Student: The target is an HTH cro/C1-type domain-containing protein from Eubacteriales, with this sequence: MLREIVDELTSIRIKNKITMDELSLRSGVSQKHISNIENHRATPTIETLNKIANGLGVDIQLKISNHIPRNQKEVV

The starting antibody Fv is: VH: QVQLQQWGAGLLKPSETLSLTCAVYGVSFSGNDYYWIRQPPGKGLEWIGEISKSGIITYNPSLKSRVTISVDTSKNQFSLKLSSVTAADTAVYYCARESIRIIRMRLVVEIIWGQGTMVTVSS VL: DIQMTQSPSSLSASVGDRVTITCRASQSVLFLLNWYQQKPGKAPKLLIYAASSLESGVPSRFSGSGSGTDFTLTISSLQPEDFATYYCQQSLREPYTFGQGTKLEIK

Here is the predicted structure of the unmutated complex.
């Protein structure tokens, strides 16, 4: 199932003409790590997979909390 | 409506080759994953192998030396062969179709199973 | 191989009861866990995929939760048609292993 989810995300990236560098900027995931994930050389964490999906505008409804920005929480 | 129908010989002697076929109706055959799963009587489920939507075929290591999965895209069919059967291969055999899509920015998974084929390996 | 262990192996409950079944993986499977219902003489039916996503046409009394190694299937108000055997399956890494099953009997 993971390979198919990753392949669907990759297809969305390519069809929308989004480069790995642009996805890296959107997601906060390094271009090298995106490349390794897309080519099935690395298994992403739930957090990483969610970051990539959100960078493509996809909500895959992973049951993890997104990190609340540290500066917002720690100042209070 | 998606429907899987499976067939093949249900009674085998030891050392024979099990051969089952699964046909897919009501949907496009391409772009999906296709599985074989078995269930010994009164026992749990065992994944045998798959053909992925990219055409990659993989097998359970426990069966890899005896199992072959093949596809006939012109007939929307895929098949299982299991060689050198023994009584331990007695089970209900199921085919399945897995569709994984992102639709309206959401993950959608559908898994549809065939009706099952009881395969008995006599002594 | 990733081992999947279900608990309990069997249980009896009454119509209207809340039922909980657990599944534990020998290593993390992320969120990639399916739940199936199987009635006697029938093929398994997908209830839940990706730990918590309800399959189309499945009643809302079924819910799933968990991630990593520990997962739960819950039936909020048991119905007579819910007596069956329930299986979890990890879908992270081949071979895609199943739990041993949980037989649910209606009192």
């Amino acid at each position: 199932m993971l390979r198919e989810i990753v392949d669907e995300l990759t297809s969305i990236r390519i069809k929308n003409k989004i480069t790995m560098d642009e996805l890296s900027l959107r997601s906060g995931v390094s271009q090298k790590h995106i490349s390794n994930i897309e080519n099935h050389r690395a298994t992403p964490t739930i957090e990483t997979l969610n970051k990539i999906a959100n960078g493509l505008g996809v909500d895959i409804q992973l049951k993890i909390s997104n990190h609340i920005p540290r500066n917002q929480k720690e100042v209070v | 409506q998606v429907q899987l129908q499976q067939w093949g010989a249900g009674l085998l002697k030891p050392s024979e080759t099990l051969s089952l076929t699964c046909a897919v109706y009501g949907v496009s055959f391409s772009g999906n994953d296709y599985y074989w799963i078995r269930q010994p009587p009164g026992k749990g489920l065992e994944w045998i192998g798959e053909i992925s939507k990219s055409g990659i075929i993989t097998y359970n290591p426990s069966l890899k030396s005896r199992v072959t999965i093949s596809v006939d895209t012109s007939k929307n069919q895929f098949s299982l062969k299991l060689s050198s059967v023994t009584a331990a291969d007695t089970a209900v055999y199921y085919c399945a179709r897995e569709s994984i899509r992102i639709i309206r920015m959401r993950l959608v998974v559908e898994i549809i199973w065939g009706q099952g084929t009881m395969v008995t390996v006599s002594s | 191989d990733i081992q999947m262990t279900q608990s309990p192996s069997s249980l009896s409950a009454s119509v209207g009861d809340r039922v909980t079944i657990t599944c534990r993986a020998s290593q993390s499977v992320l969120f990639l866990l399916n739940w199936y219902q199987q009635k006697p003489g029938k093929a398994p039916k997908l209830l839940i995929y990706a730990a918590s996503s309800l399959e189309s046409g499945v009643p809302s009394r079924f819910s799933g939760s968990g991630s990593g190694t520990d997962f739960t299937l819950t039936i909020s108000s048991l119905q007579p048609e819910d007596f069956a055997t329930y299986y979890c399956q990890q879908s992270l890494r081949e071979p895609y292993t199943f739990g041993q099953g949980t037989k649910l009997e209606i009192k």

Where do they meet?

Tutor: Mainly at the target's N-terminus and first helix, from M1 to I12, along with target I46, L49 and the loop from G57 to K63. The site offers hydrophobic side chains beside acidic ones such as target E4 and E8. Numbering runs sequentially along each chain. All structures and changes in binding here are predictions, not measurements.

Student: Does heavy-chain I100L with light-chain L32S make the antibody less effective at binding?

Tutor: Yes, it is predicted to be far less effective. Heavy-chain I100 rests against target M1 and E4, and light-chain L32 against target M1 and L2. The variant has no reliable pose to inspect. Serine would remove hydrophobic cover from the target's N-terminus, but either mutation could be responsible.

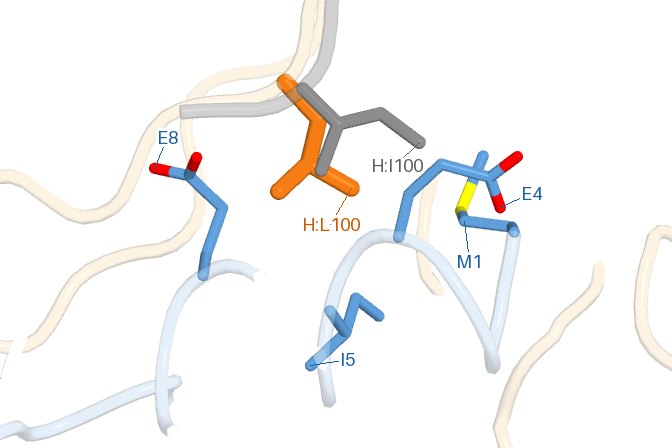
Heavy-chain I100L is overlaid on the earlier pose near target M1 and E4, with the old side chain gray, the new one orange and target residues blue. Only one of the repeated predictions is pictured each time, with dashes for its possible hydrogen bonds; some don't hold up in repeat predictions, and the text doesn't count them.

Student: Is heavy-chain I102L with V109H a gain, a loss or neutral?

Tutor: A large predicted loss. In CDR-H3, I102 lies against target E8, L9, I12 and V58, with a backbone hydrogen bond to E8, while V109 touches target M1. One mutation reshapes a hydrophobic contact and the other makes one more polar, but the variant's placement is too uncertain to say which matters.

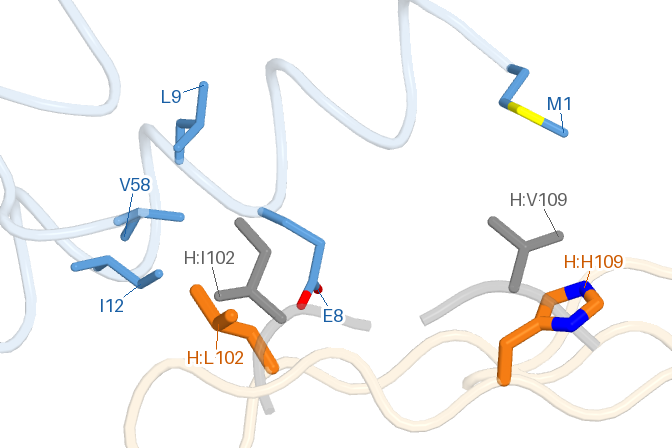
Heavy-chain I102L and V109H are overlaid on the earlier pose near target M1, L9, I12 and V58.

Student: Does heavy-chain K53S with light-chain L32D and S91E improve on the current lead?

Tutor: No, predicted binding declines sharply, and no dependable pose emerges. Serine cannot keep the salt bridge from heavy-chain K53 to target E8. Light-chain L32 and S91 both touch target M1, so two carboxylates would arrive beside a hydrophobic side chain, probably an unfavorable setting.

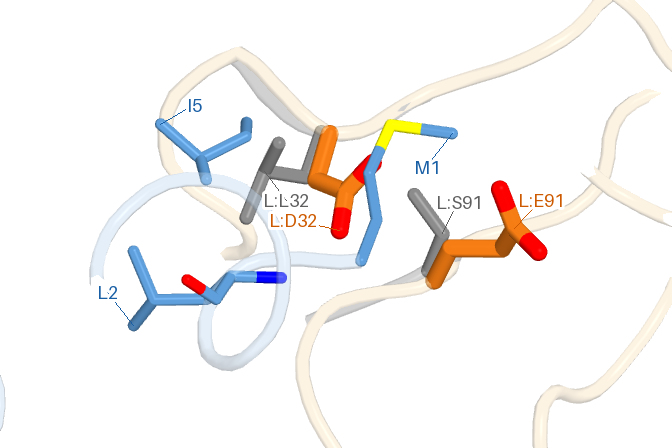
Light-chain L32D and S91E are overlaid on the earlier pose near target M1, L2 and I5.

Student: Does heavy-chain L107V make the association less stable?

Tutor: Yes, much less stable in the prediction. Both leucine and valine contact target I5 and I60, so the contacts alone don't explain it. The shorter valine may fill that space less well.

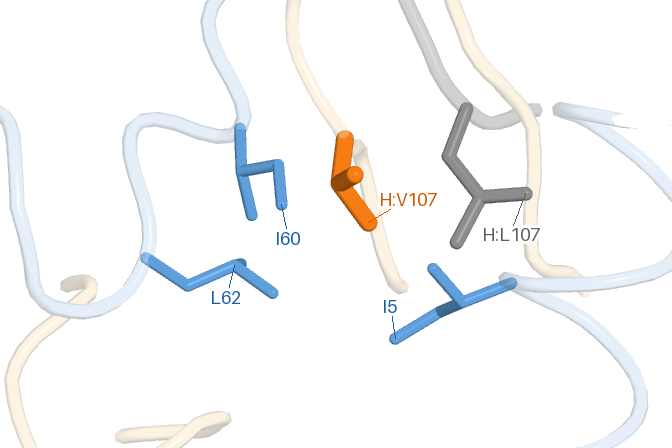
Heavy-chain L107V is shown with target I5, I60 and L62.

Student: Is the antibody less effective with heavy-chain I102Q and light-chain F31W?

Tutor: Yes, predicted binding is far weaker, with no trustworthy pose. Glutamine puts an amide where isoleucine meets hydrophobic target residues. Light-chain F31 nestles among target I5, I46, L49 and L62, where tryptophan may be too bulky. Their effects can't be separated.

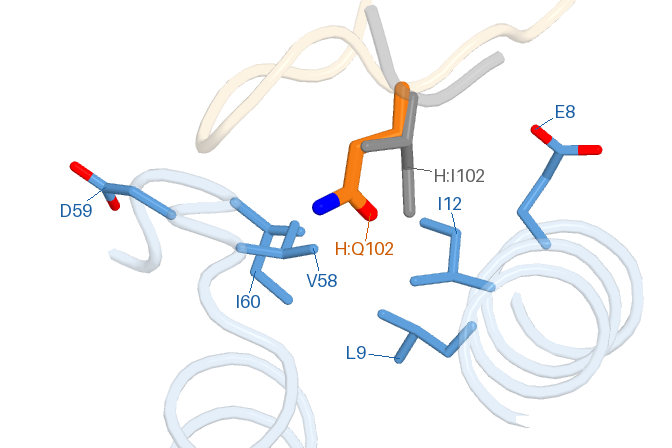
Heavy-chain I102Q is overlaid on the earlier pose near target E8, L9, I12 and V58.

Student: How would you label heavy-chain D33Y and I100K with light-chain S91M?

Tutor: As a large predicted loss. Heavy-chain D33 sits by target E4, heavy-chain I100 touches target M1 and E4, and light-chain S91 forms a backbone hydrogen bond with target M1. Larger side chains at all these positions might crowd the site, but the new contacts can't be resolved.

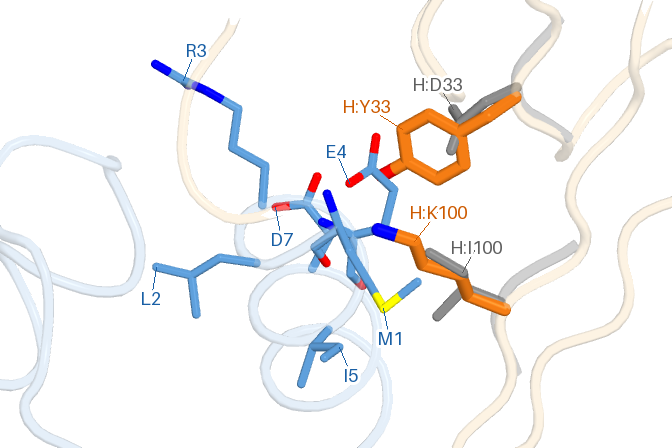
Heavy-chain I100K and D33Y are overlaid on the earlier pose near target M1, E4 and I5.

Student: Does light-chain L32I alone improve binding?

Tutor: No, predicted binding declines. Isoleucine still touches target M1 and L2. It branches closer to the backbone than leucine, so I infer a poorer fit despite the similar chemistry.

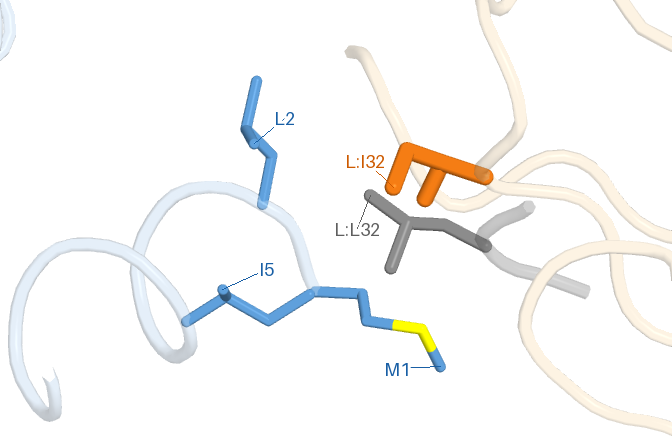
Light-chain L32I is shown with target M1, L2 and I5.

Student: Does light-chain L32I with Y96I destabilize the association?

Tutor: No, predicted stability is about the same, but in a different pose. Light-chain I32 now meets target D7, E8 and S11, and position 96 loses its faint contact with target M1. That says little about the original fit, and the starting design remains the current lead.

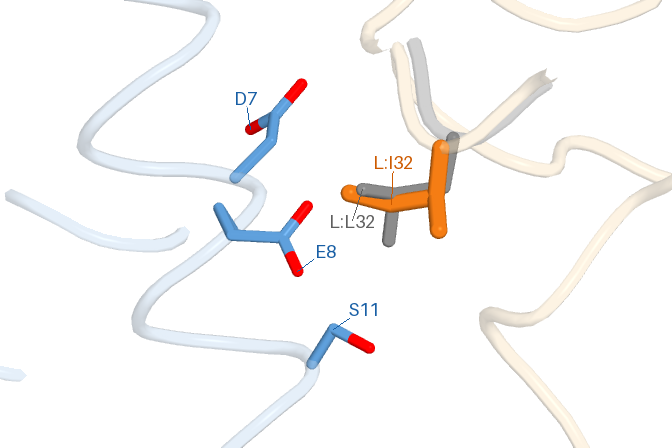
Light-chain L32I is shown near target D7, E8 and S11, with the old binder overlaid on the new pose.

Student: Do heavy-chain I56T and M105R make binding less effective?

Tutor: No, it is predicted to be more effective, and this variant becomes the current lead. Position 56 makes no lasting target contact either way. Like methionine, heavy-chain R105 lies against target G57 and hydrogen bonds to D59, backbone to backbone. Its charge may suit that acidic neighbor, but no new contact explains the gain or assigns the credit.

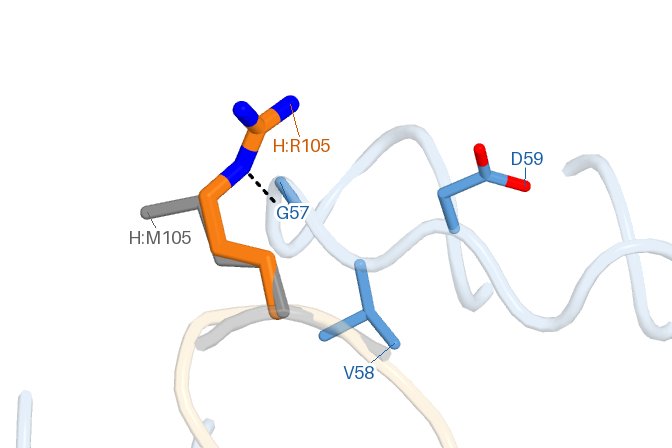
Heavy-chain M105R is shown with target G57, V58 and D59.

Student: Gain, loss or neutral for heavy-chain I102V and R106K with light-chain E94Y?

Tutor: A predicted loss. Heavy-chain V102 no longer reaches target L9, K106 loses arginine's light touch on target Q61, and light-chain Y94 only grazes target R3. Heavy-chain K53 also loses its salt bridge, and V109 its contact with target M1. New contacts from heavy-chain I100 to target I5 and light-chain Y96 to target M1 apparently don't compensate.

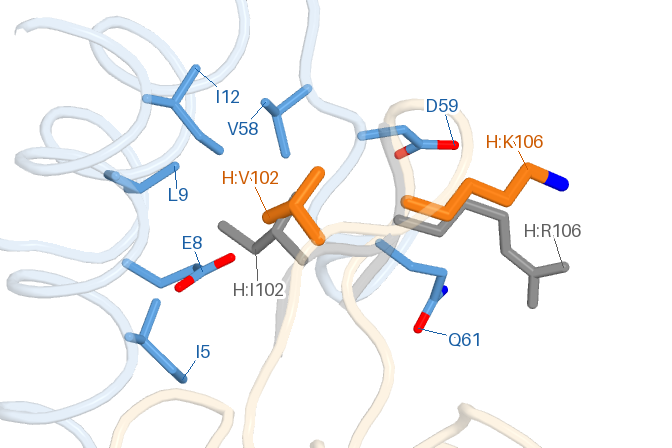
Heavy-chain I102V and R106K are shown with target L9, I12, V58, D59 and Q61.

Student: Compared with the current lead, does light-chain F31L bind better?

Tutor: No, it is predicted to bind far worse. In the current lead, the ring sits among target I5, L49, I60 and L62. Leucine merely brushes target I46 and Q61, and the pose shifts. The ring probably anchors the light chain in a way the smaller side chain cannot.

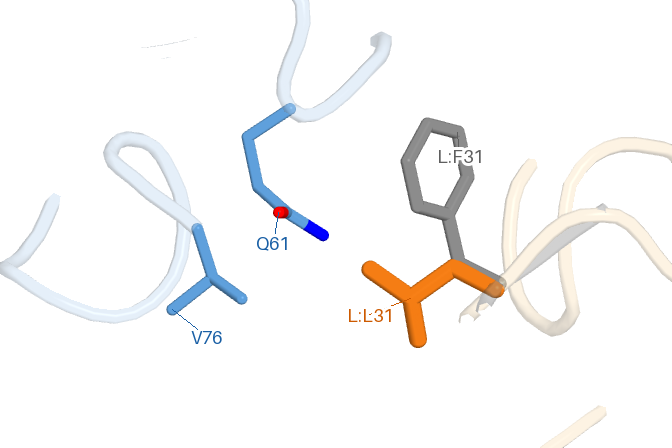
Light-chain F31L is shown near target Q61 and V76, with the old binder overlaid on the new pose.

Student: Does heavy-chain D33N make the complex less stable?

Tutor: No, it is predicted to be more stable, so this is now the current lead. Aspartate places a negative charge beside target E4. Asparagine is similar in size but neutral, and hydrogen bonds to E4, plausibly turning repulsion into attraction. Elsewhere, heavy-chain R106 picks up target L62, while light-chain F31 trades that contact for target I46 and Q61.

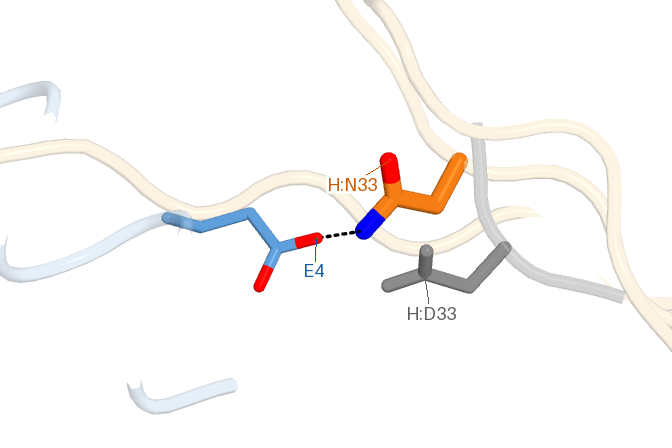
Heavy-chain D33N is shown with target E4.

Student: Are heavy-chain K53R and E98A with light-chain S91M less effective?

Tutor: No, predicted binding is more effective, and all three are carried forward. Heavy-chain R53 keeps the salt bridge to target E8, lies against E4 and E8, and hydrogen bonds to the E4 backbone. Heavy-chain E98A removes another negative charge near target E4. Light-chain M91 retains serine's contacts with target M1, and light-chain Y96 gains a hydrogen bond to the M1 backbone. The credit is collective, though S91M's presence in an earlier losing variant evidently doesn't rule it out.

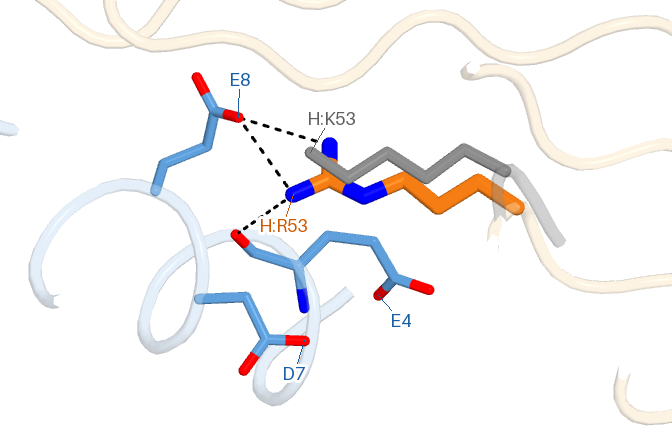
Heavy-chain K53R is shown with target E4, D7 and E8.

Student: What label do light-chain A50K and A51Q get?

Tutor: A predicted loss. Light-chain A50 has a backbone hydrogen bond to target Q61, which A51 skims. In the variant the pose shifts and that bond disappears: K50 only grazes target I64 and H67, while Q51 still skims target Q61. Longer side chains may prevent a close approach.

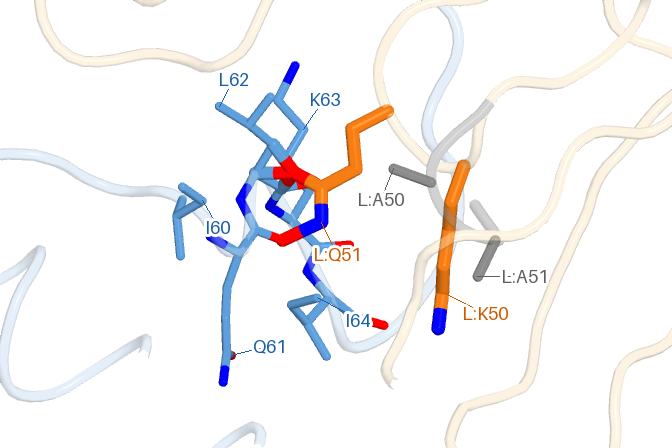
Light-chain A50K and A51Q are shown near target Q61 and I64, with the old binder overlaid on the new pose.

Student: Does heavy-chain R53Y improve binding?

Tutor: No, predicted binding is on a par, and the current lead keeps arginine. Tyrosine gives up the salt bridge to target E8 and the hydrogen bond to the E4 backbone, but rests against target E4 and D7 and hydrogen bonds to D7. That seems an even trade, so positive charge appears optional here.

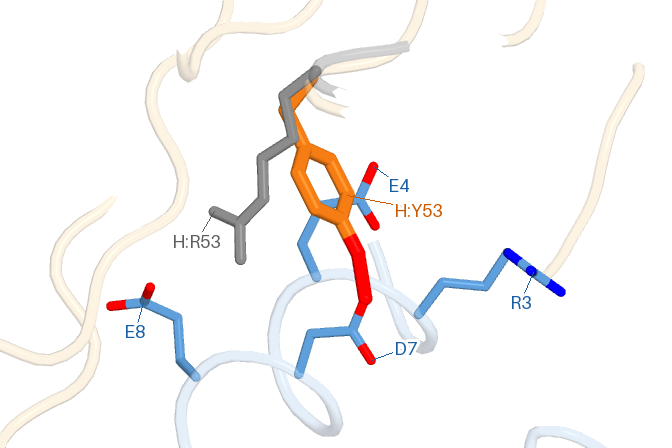
Heavy-chain R53Y is shown with target E4, D7 and E8.

Student: Does heavy-chain L107D make the association less stable?

Tutor: Yes, it is predicted to be far less stable. The contacts with target I5 and I60 vanish, and in a different pose aspartate forms a salt bridge with target K15 and a hydrogen bond with N16. Burying a charge in the original hydrophobic spot is probably too costly.

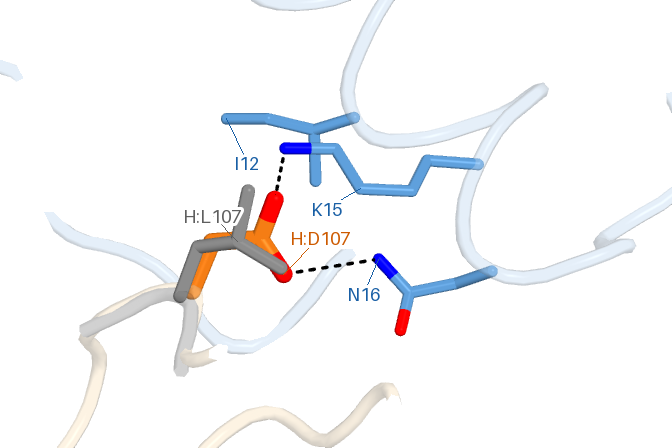
Heavy-chain L107D is shown near target I12, K15 and N16, with the old binder overlaid on the new pose.

Student: Which design is best overall?

Tutor: The one with heavy-chain D33N, K53R, I56T, E98A and M105R and light-chain S91M. It has a confidently modelled interface and is predicted to bind far better than the start. Its sequence is: VH: QVQLQQWGAGLLKPSETLSLTCAVYGVSFSGNNYYWIRQPPGKGLEWIGEISRSGTITYNPSLKSRVTISVDTSKNQFSLKLSSVTAADTAVYYCARASIRIIRRRLVVEIIWGQGTMVTVSS VL: DIQMTQSPSSLSASVGDRVTITCRASQSVLFLLNWYQQKPGKAPKLLIYAASSLESGVPSRFSGSGSGTDFTLTISSLQPEDFATYYCQQMLREPYTFGQGTKLEIK

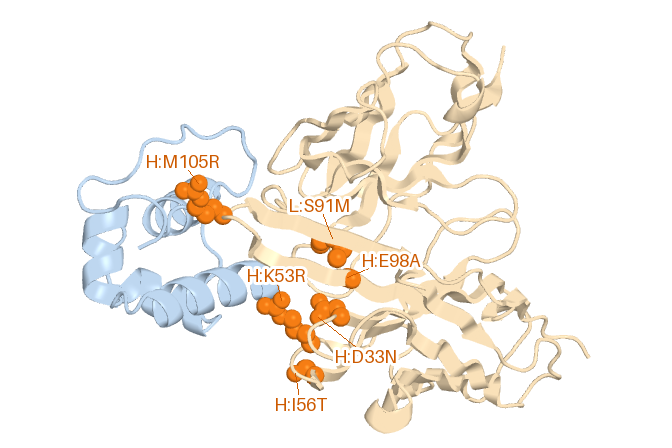
The final complex shows the target in pale blue and the binder in pale orange, with side chains that differ from the start as orange spheres.

Student: What does this target want from a binder?

Tutor: The predictions favor closely fitted hydrophobic side chains: leucine at heavy-chain 107 against target I5 and I60, phenylalanine at light-chain 31 among target I46, L49 and I60, and leucine at light-chain 32 over target M1 and L2. Isoleucines at heavy-chain 100 and 102 also look worth keeping, though neither is changed alone.

Facing the target's acidic E4, D7 and E8, the predictions favor neutral or positive hydrogen-bond donors: asparagine at heavy-chain 33, and arginine or tyrosine at heavy-chain 53. The best design also keeps backbone hydrogen bonds to target M1, D59 and Q61. The changes to avoid appear to be adding negative charge near target E4 or in the hydrophobic contacts, enlarging light-chain 50 and 51 together, and shrinking or reshaping the hydrophobic anchors, even conservatively.